How does a small protein hold on to a surface that mixes an exposed strand edge, hydrophobic side chains and scattered charges? The strand offers backbone hydrogen bonds, the neighbouring helices offer carbon to bury, and any polar group covered must be repaid for the water it loses. This is the problem that an NAD(P)H-dependent oxidoreductase from Corynebacterium poses for a 64-residue minibinder.

Target sequence: MRKLVVVSAGVSDPSTTRILANRIAEAVDVQVSKRGEGLEIEYIELRELAVSLGTVMSTGLYDEKLRTALDTVSGADGLIAATPVFARP

Starting binder: MRIFIAKIRSDDGFRFYVFAKTKEDFEYILSFFLERTRKIGPVRVEEIKEAPEEALVDMFSEMQ

The predicted pose of the binder on its target:
């Protein structure tokens, strides 16, 4: 059993970002299945971690949400993350 | 623990990160990612690195 974590960020169109990441994850699932293995996919939405990330950057303290998210990623075999990028917003 | 990370930028204004714990899994996921995104539009791999697990916090902060 393999585990893939999909992380998405952004506020303007998270469903588009999520859809693209999901298409790639489904393709990974097909390839893992061809090898006779299963794939578990877990999703993390970074906007739910925005406060946690700000806290660690300013205080060095990891809250429970961030610890849980990091534990999830540490337990995974792979990760795909997607975010919108603007050159000079 | 050490991880493999690729930072990728698309022409349509998205950035992607691909990571895995082993080089074999990393190359597999990355090559598959690049193949799949070619149909949507061109992407550029900006950086590939091997990094400690702590780099995940930096990656998440960059995505904000």
């Amino acid at each position: 059993m393999r585990k893939l974590v999909v992380v998405s960020a952004g506020v303007s169109d998270p469903s588009t970002t999520r859809i693209l990441a999901n298409r790639i994850a489904e393709a990974v699932d097909v390839q893992v299945s061809k090898r006779g293995e299963g794939l578990e996919i877990e999703y993390i939405e970074l906007r739910e971690l925005a406060v946690s990330l700000g806290t660690v950057m300013s205080t060095g303290l990891y809250d429970e949400k961030l610890r849980t998210a990091l534990d999830t990623v540490s337990g995974a075999d792979g990760l795909i993350a997607a975010t919108p990028v603007f050159a000079r917003p | 623990m050490r991880i493999f990370i690729a930072k990728i930028r698309s022409d349509d204004g998205f950035r992607f990160y691909v990571f895995a714990k082993t080089k074999e899994d990393f190359e597999y996921i990355l090559s598959f990612f690049l193949e799949r995104t070619r149909k949507i539009g061109p992407v550029r791999v900006e950086e590939i690195k091997e990094a400690p697990e702590e780099a995940l916090v930096d990656m998440f902060s960059e995505m904000q």

All structures and effects on binding here are computed, not measured, and reflect how a predicted interface is judged. Each trial makes replacements in the baseline, the best binder so far.

Binder Phe19, in strand 2, touches target Val73 and Leu79. Is Phe19 to Val likely to gain or lose affinity?

It is predicted to gain, and becomes the baseline. Valine gives up Val73 but keeps the packing and backbone hydrogen bond with Leu79, while binder Phe33 reaches target Ile80. A small, branched side chain may suit this strand better.

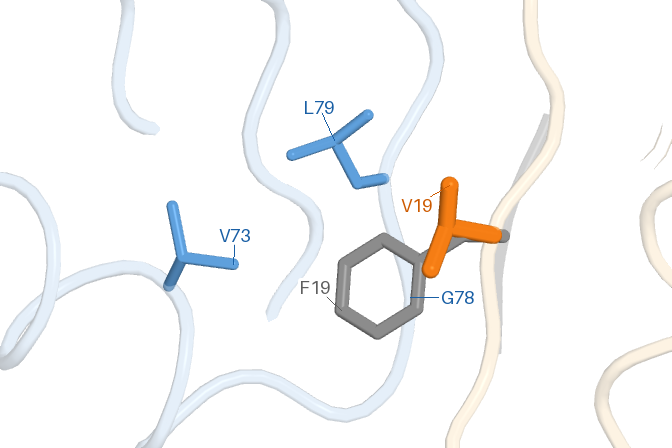
Phe19 to Val beside target Val73 and Leu79, with the old side chain gray, the new orange and target residues blue. Throughout, dashed lines are the polar contacts of just the one model drawn; a bond that most other predictions lack is treated as absent in the text.

In strand 2, binder Phe16 rests on target Leu20 and Ala82, and binder Val19 on target Leu79. What is the impact of Phe16 to His with Val19 to His?

Strongly negative, by prediction, so both are dropped. The histidines keep those contacts, which suggests a cost for burying polar rings among hydrophobic groups. Neither can be blamed alone.

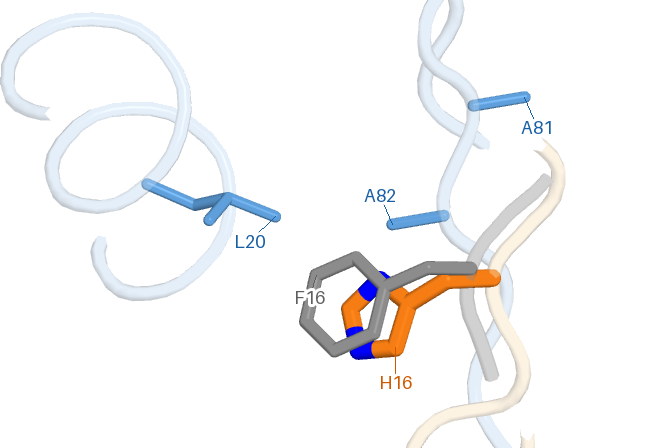
Phe16 to His beside target Leu20 and Ala82.

Binder Tyr17 pairs with target Ala81, and binder Glu53, in helix 2, hydrogen-bonds to target Ser74. Do Tyr17 to Phe and Glu53 to Leu improve affinity?

No, predicted affinity is about equal, and the baseline stays. Phenylalanine preserves the Ala81 contacts, while leucine only grazes Ser74. The hydroxyl and the glutamate's bond both seem dispensable.

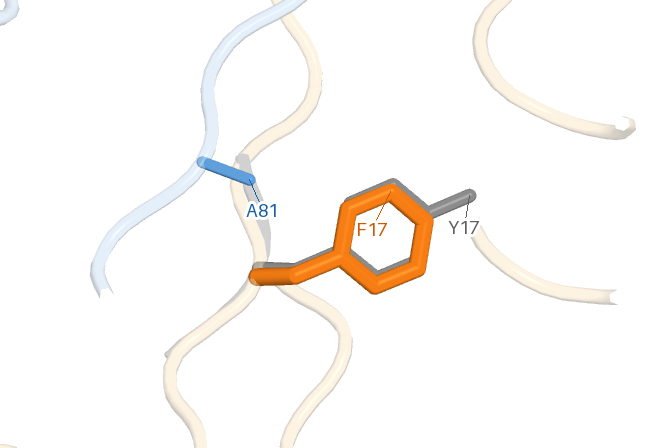
Tyr17 to Phe beside target Ala81.

Binder Gly13, in strand 2, bonds to the backbone of target Val85. Does Gly13 to Ile leave affinity intact?

Yes, in the model, and the baseline is unchanged. The bond persists, and the added side chain finds no packing on the target, probably explaining the tie.

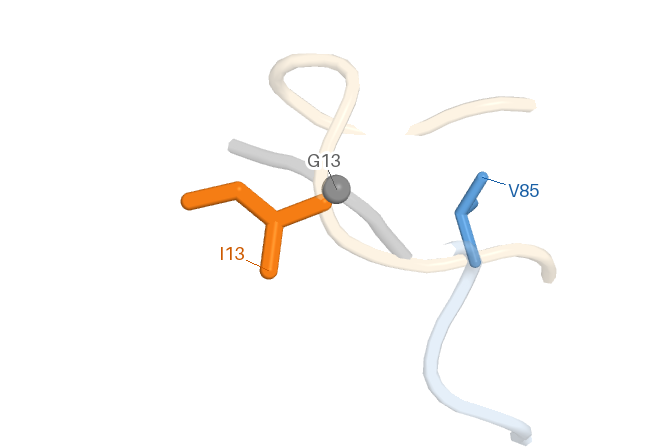
Gly13 to Ile beside target Val85.

Binder Phe32, in helix 1, covers target Val28 and Gln31, and binder Ser61, in helix 2, meets target Met57. Will Phe32 to Leu with Ser61 to Pro bind worse?

No, it is expected to bind about equally, and is not kept. Both new residues retain the old partners, so leucine apparently suffices in place of the ring.

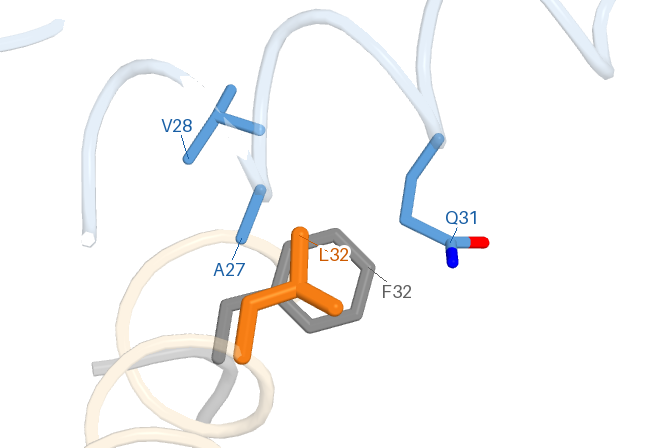
Phe32 to Leu beside target Val28 and Gln31.

Binder Tyr28, in helix 1, only brushes target Gln31, Val32 and Arg35. Does Tyr28 to Leu disrupt association?

No, modelled association is unaffected, and tyrosine stays. Leucine makes no lasting target contact, but there seems little to lose here in this baseline.

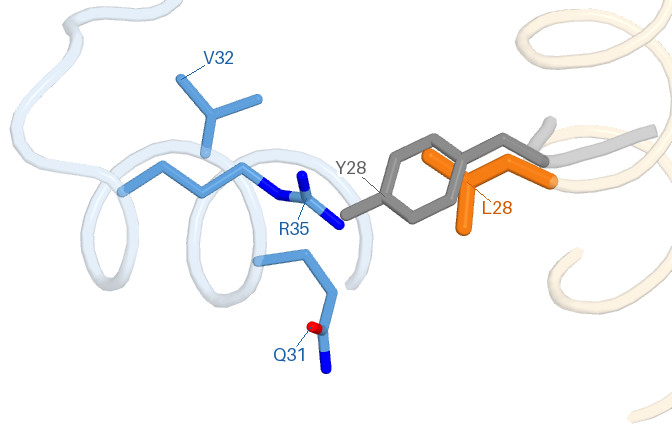
Tyr28 to Leu near target Gln31, Val32 and Arg35.

Binder Phe32 lies against target Val28 and Gln31. The binder's terminal Gln64 touches target Ala50 and Leu53 and bonds to the backbone of target Leu46. Would Phe32 to Trp with Gln64 to Phe gain or lose affinity?

Neither, by prediction, so the baseline holds. Tryptophan keeps the same partners, and phenylalanine trades the hydrogen bond for added packing against target Leu46 and Arg47. Contacts lost elsewhere, with target Ile24, Leu70 and Val73, may offset this.

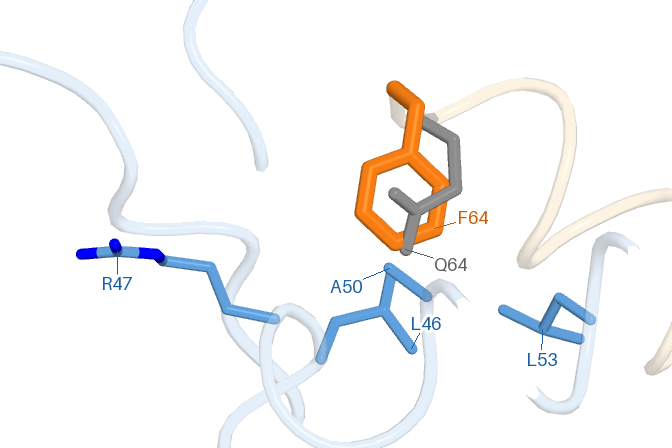
Gln64 to Phe beside target Leu46, Arg47, Ala50 and Leu53.

Binder Tyr17 both leans on target Ala81 and bonds to its backbone. How does Tyr17 to Lys affect binding?

The predicted impact is negative, and lysine is rejected. Both Ala81 contacts survive, though binder Met63 loses target Ala82. Since phenylalanine is tolerated, a flexible, charged chain is probably a poor substitute for a ring here.

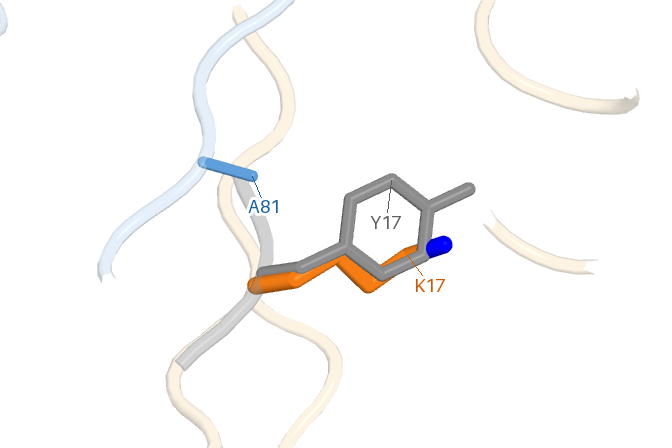
Tyr17 to Lys beside target Ala81.

With binder Tyr17 on target Ala81 and binder Glu53 bonded to target Ser74, do Tyr17 to Phe and Glu53 to Ile give better affinity?

No, computed affinity is about equal, and neither is kept. The ring still meets Ala81, and isoleucine rests against Ser74, again suggesting that a hydrogen bond there is optional.

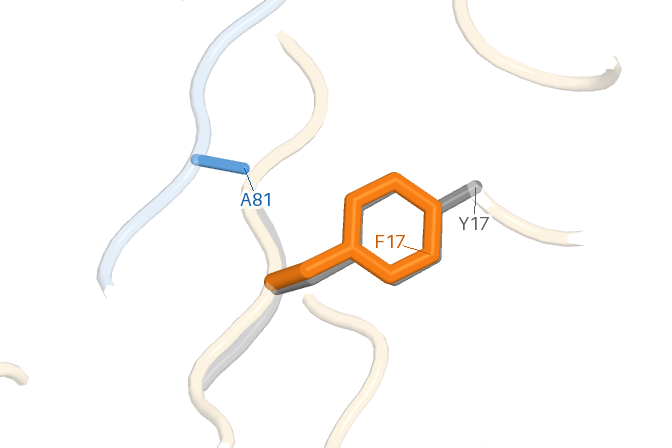
Tyr17 to Phe next to target Ala81.

Binder Ile29, in helix 1, contacts target Ile80. Does Ile29 to Phe leave affinity as it is?

No, predicted affinity actually increases, making this the baseline. The ring leaves Ile80 for target Arg2, Leu4, Leu39, Asp77 and Gly78, and binder Tyr28 settles against target Arg2 and Val32. Phenylalanine likely fills space that isoleucine cannot reach.

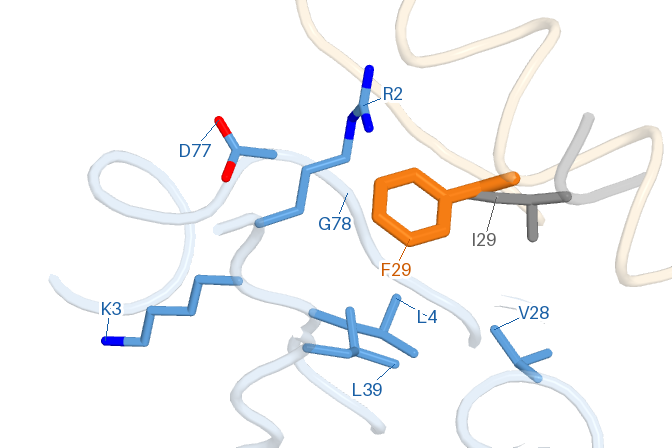
Ile29 to Phe among target Arg2, Leu4, Leu39, Asp77 and Gly78.

Binder Leu56, in helix 2, skims target Leu70 and Val73. Is Leu56 to Ile going to bind worse?

No, about equally in the model, and leucine stays. Isoleucine sits more firmly on Leu70, but so similar a side chain probably changes little overall.

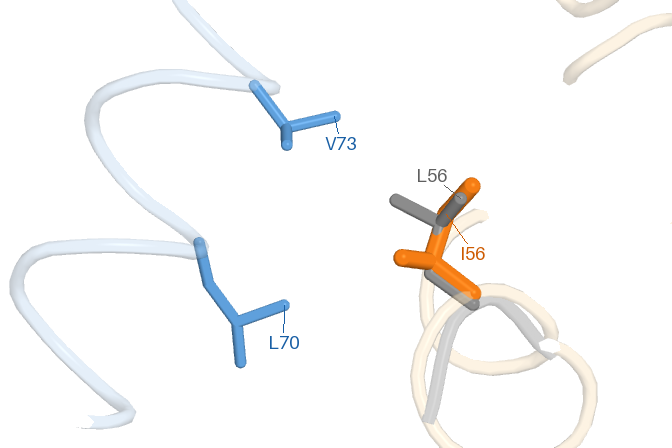
Leu56 to Ile near target Leu70 and Val73.

In helix 1, binder Phe32 now touches target Val28, Gln31, Val32 and Arg35, while binder Arg36 hardly reaches target Ala27. Do Phe32 to Leu and Arg36 to Glu disrupt association?

No, association is predicted to improve, and both enter the baseline. Leucine keeps Val28 and Arg35, and glutamate lies along Ala27, Val28 and Gln31 without forming a salt bridge. Binder Ile40 also gains target Arg23. The helices may fit together better, though neither replacement is tested alone.

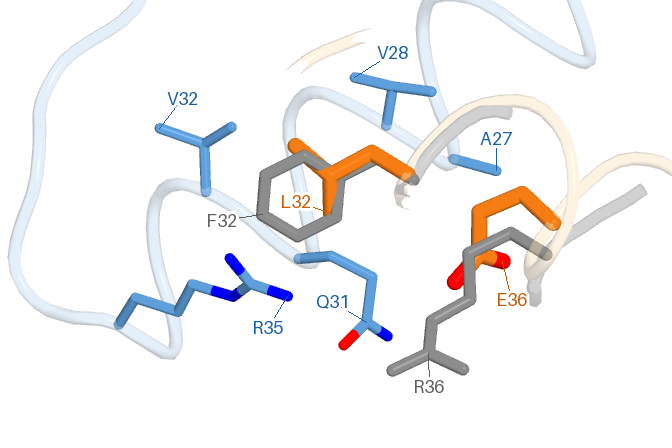
Phe32 to Leu and Arg36 to Glu beside target Ala27, Val28, Gln31 and Arg35.

Binder Val18, in strand 2, lightly contacts target Leu79 and Ile80. Should Val18 to Ile gain or lose affinity?

Neither; affinity is expected to hold, and valine remains. Isoleucine fits against Ile80, apparently too small an addition to matter.

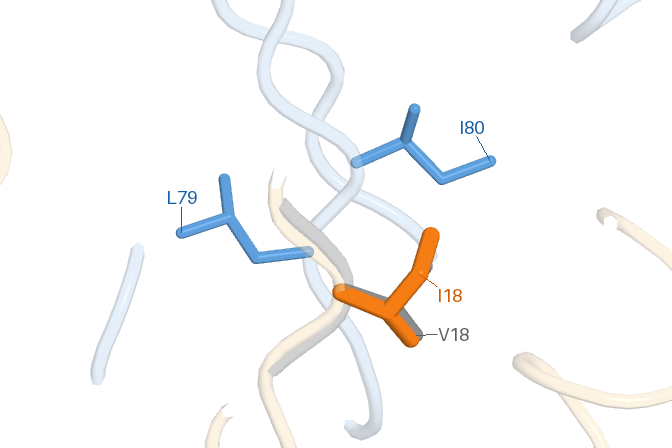
Val18 to Ile beside target Leu79 and Ile80.

Binder Phe60, in helix 2, nestles among target Val7, Leu46, Leu53 and Leu79. What does Phe60 to Leu do to binding?

The computed impact is negligible, and the baseline stands. Leucine keeps only Leu46 and Leu53, but binder Leu56 closes onto target Leu70 and Val73, perhaps compensating.

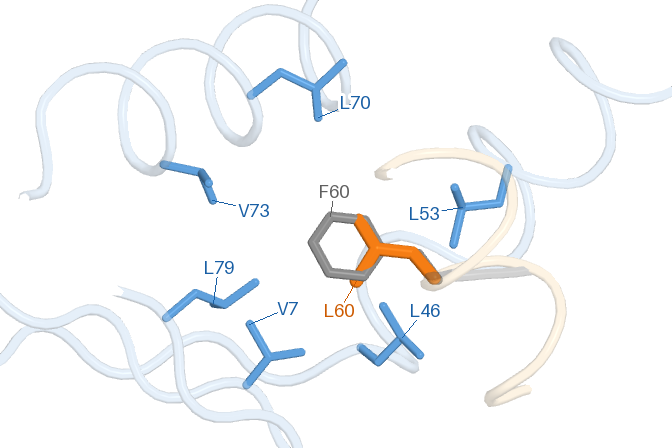
Phe60 to Leu among target Val7, Leu46, Leu53 and Leu79.

Binder Glu53 hydrogen-bonds to target Ser74. Does Glu53 to Asn give better affinity than the baseline has?

No, predicted affinity is about the same, so glutamate stays. Asparagine has no stable target contact, which implies that this position contributes little.

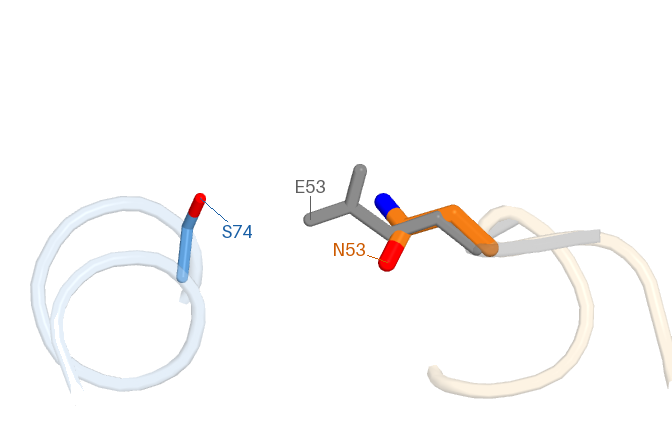
Glu53 to Asn near target Ser74.

Binder Tyr28 now touches target Arg2 and Val32 and hydrogen-bonds to target Glu37, while binder Phe33 spans target Ile24 and Ile80. Do Tyr28 to Phe and Phe33 to Ile leave affinity intact?

No, modelled affinity drops, and both are discarded. The new phenylalanine adds target Arg35 but cannot bond to Glu37, and isoleucine misses Ile24. Binder Glu36 also loses target Val28 and Gln31. Either replacement could be responsible.

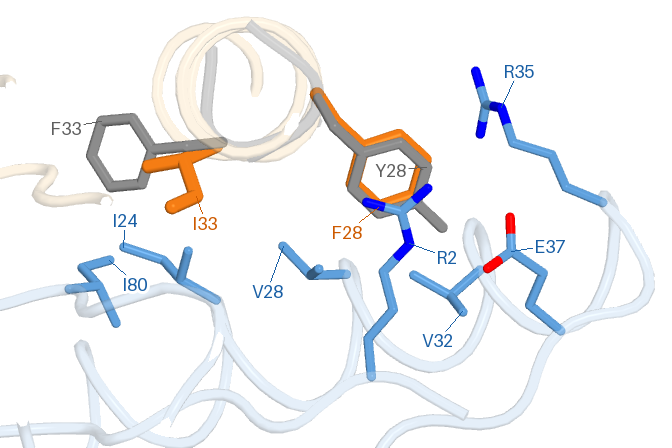
Tyr28 to Phe and Phe33 to Ile near target Arg2, Ile24, Glu37 and Ile80.

Binder Val18 sits just within reach of target Leu79 and Ile80. Will Val18 to Met bind worse?

Yes, by prediction, so valine is retained. Methionine contacts both more fully, while binder Glu53 loses its seemingly optional bond. These contacts do not explain the decline; the strand may prefer branched valine or isoleucine.

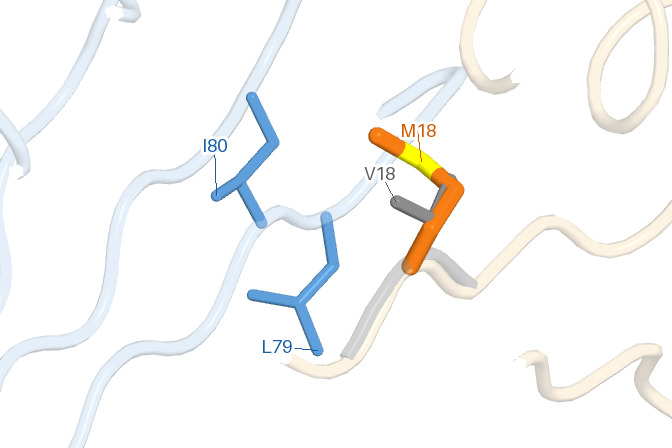
Val18 to Met beside target Leu79 and Ile80.

Binder Arg15, in strand 2, pairs with and touches target Thr83, near the like charge of target Arg88. Binder Tyr28 engages target Arg2, Val32 and Glu37. Do Arg15 to Glu and Tyr28 to Leu disrupt association?

Yes, predicted association weakens, and neither is adopted. Glutamate keeps the backbone bond, touches target Val85 and removes the like-charge pairing. Leucine meets target Arg2 and Arg35 but loses Val32 and Glu37. Tyrosine may matter more now that it has firm partners, though the paired replacements leave this uncertain.

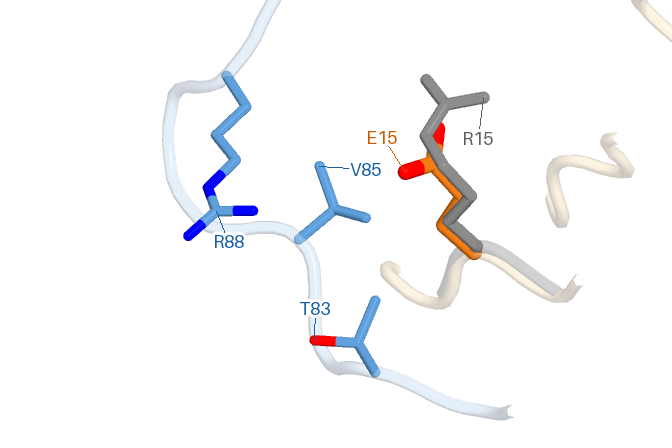
Arg15 to Glu near target Thr83, Val85 and Arg88.

Which design comes out best?

It carries Phe19 to Val, Ile29 to Phe, Phe32 to Leu and Arg36 to Glu, and is predicted to bind far better than the start, with a confidently modelled interface.

Its sequence: MRIFIAKIRSDDGFRFYVVAKTKEDFEYFLSLFLEETRKIGPVRVEEIKEAPEEALVDMFSEMQ

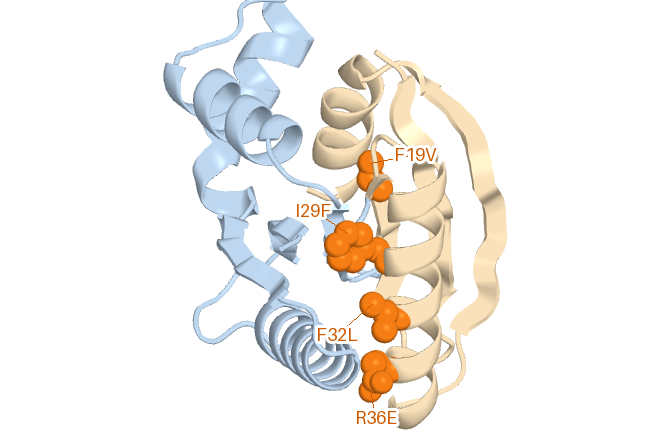
The final complex, with the target pale blue, the binder pale orange and side chains that differ from the start as orange spheres.

What does this target want from a binder?

The predictions favor a strand whose positions 13, 15, 17 and 19 pair with the backbone of target Val85, Thr83, Ala81 and Leu79. That binder strand does best with Phe16, an aromatic ring at 17, valine or isoleucine at 18, and Val19. In binder helix 1, they favor broad packing by Phe29, Leu32 together with Glu36, and probably keeping Tyr28 and Phe33. Helix 2 covers the hydrophobic patch around target Leu46 with binder Met63 and phenylalanine or leucine at 60, while binder position 53 is permissive.

The predictions disfavor histidines at binder positions 16 and 19 together, lysine at 17 and methionine at 18. Added contact alone does not assure a predicted gain.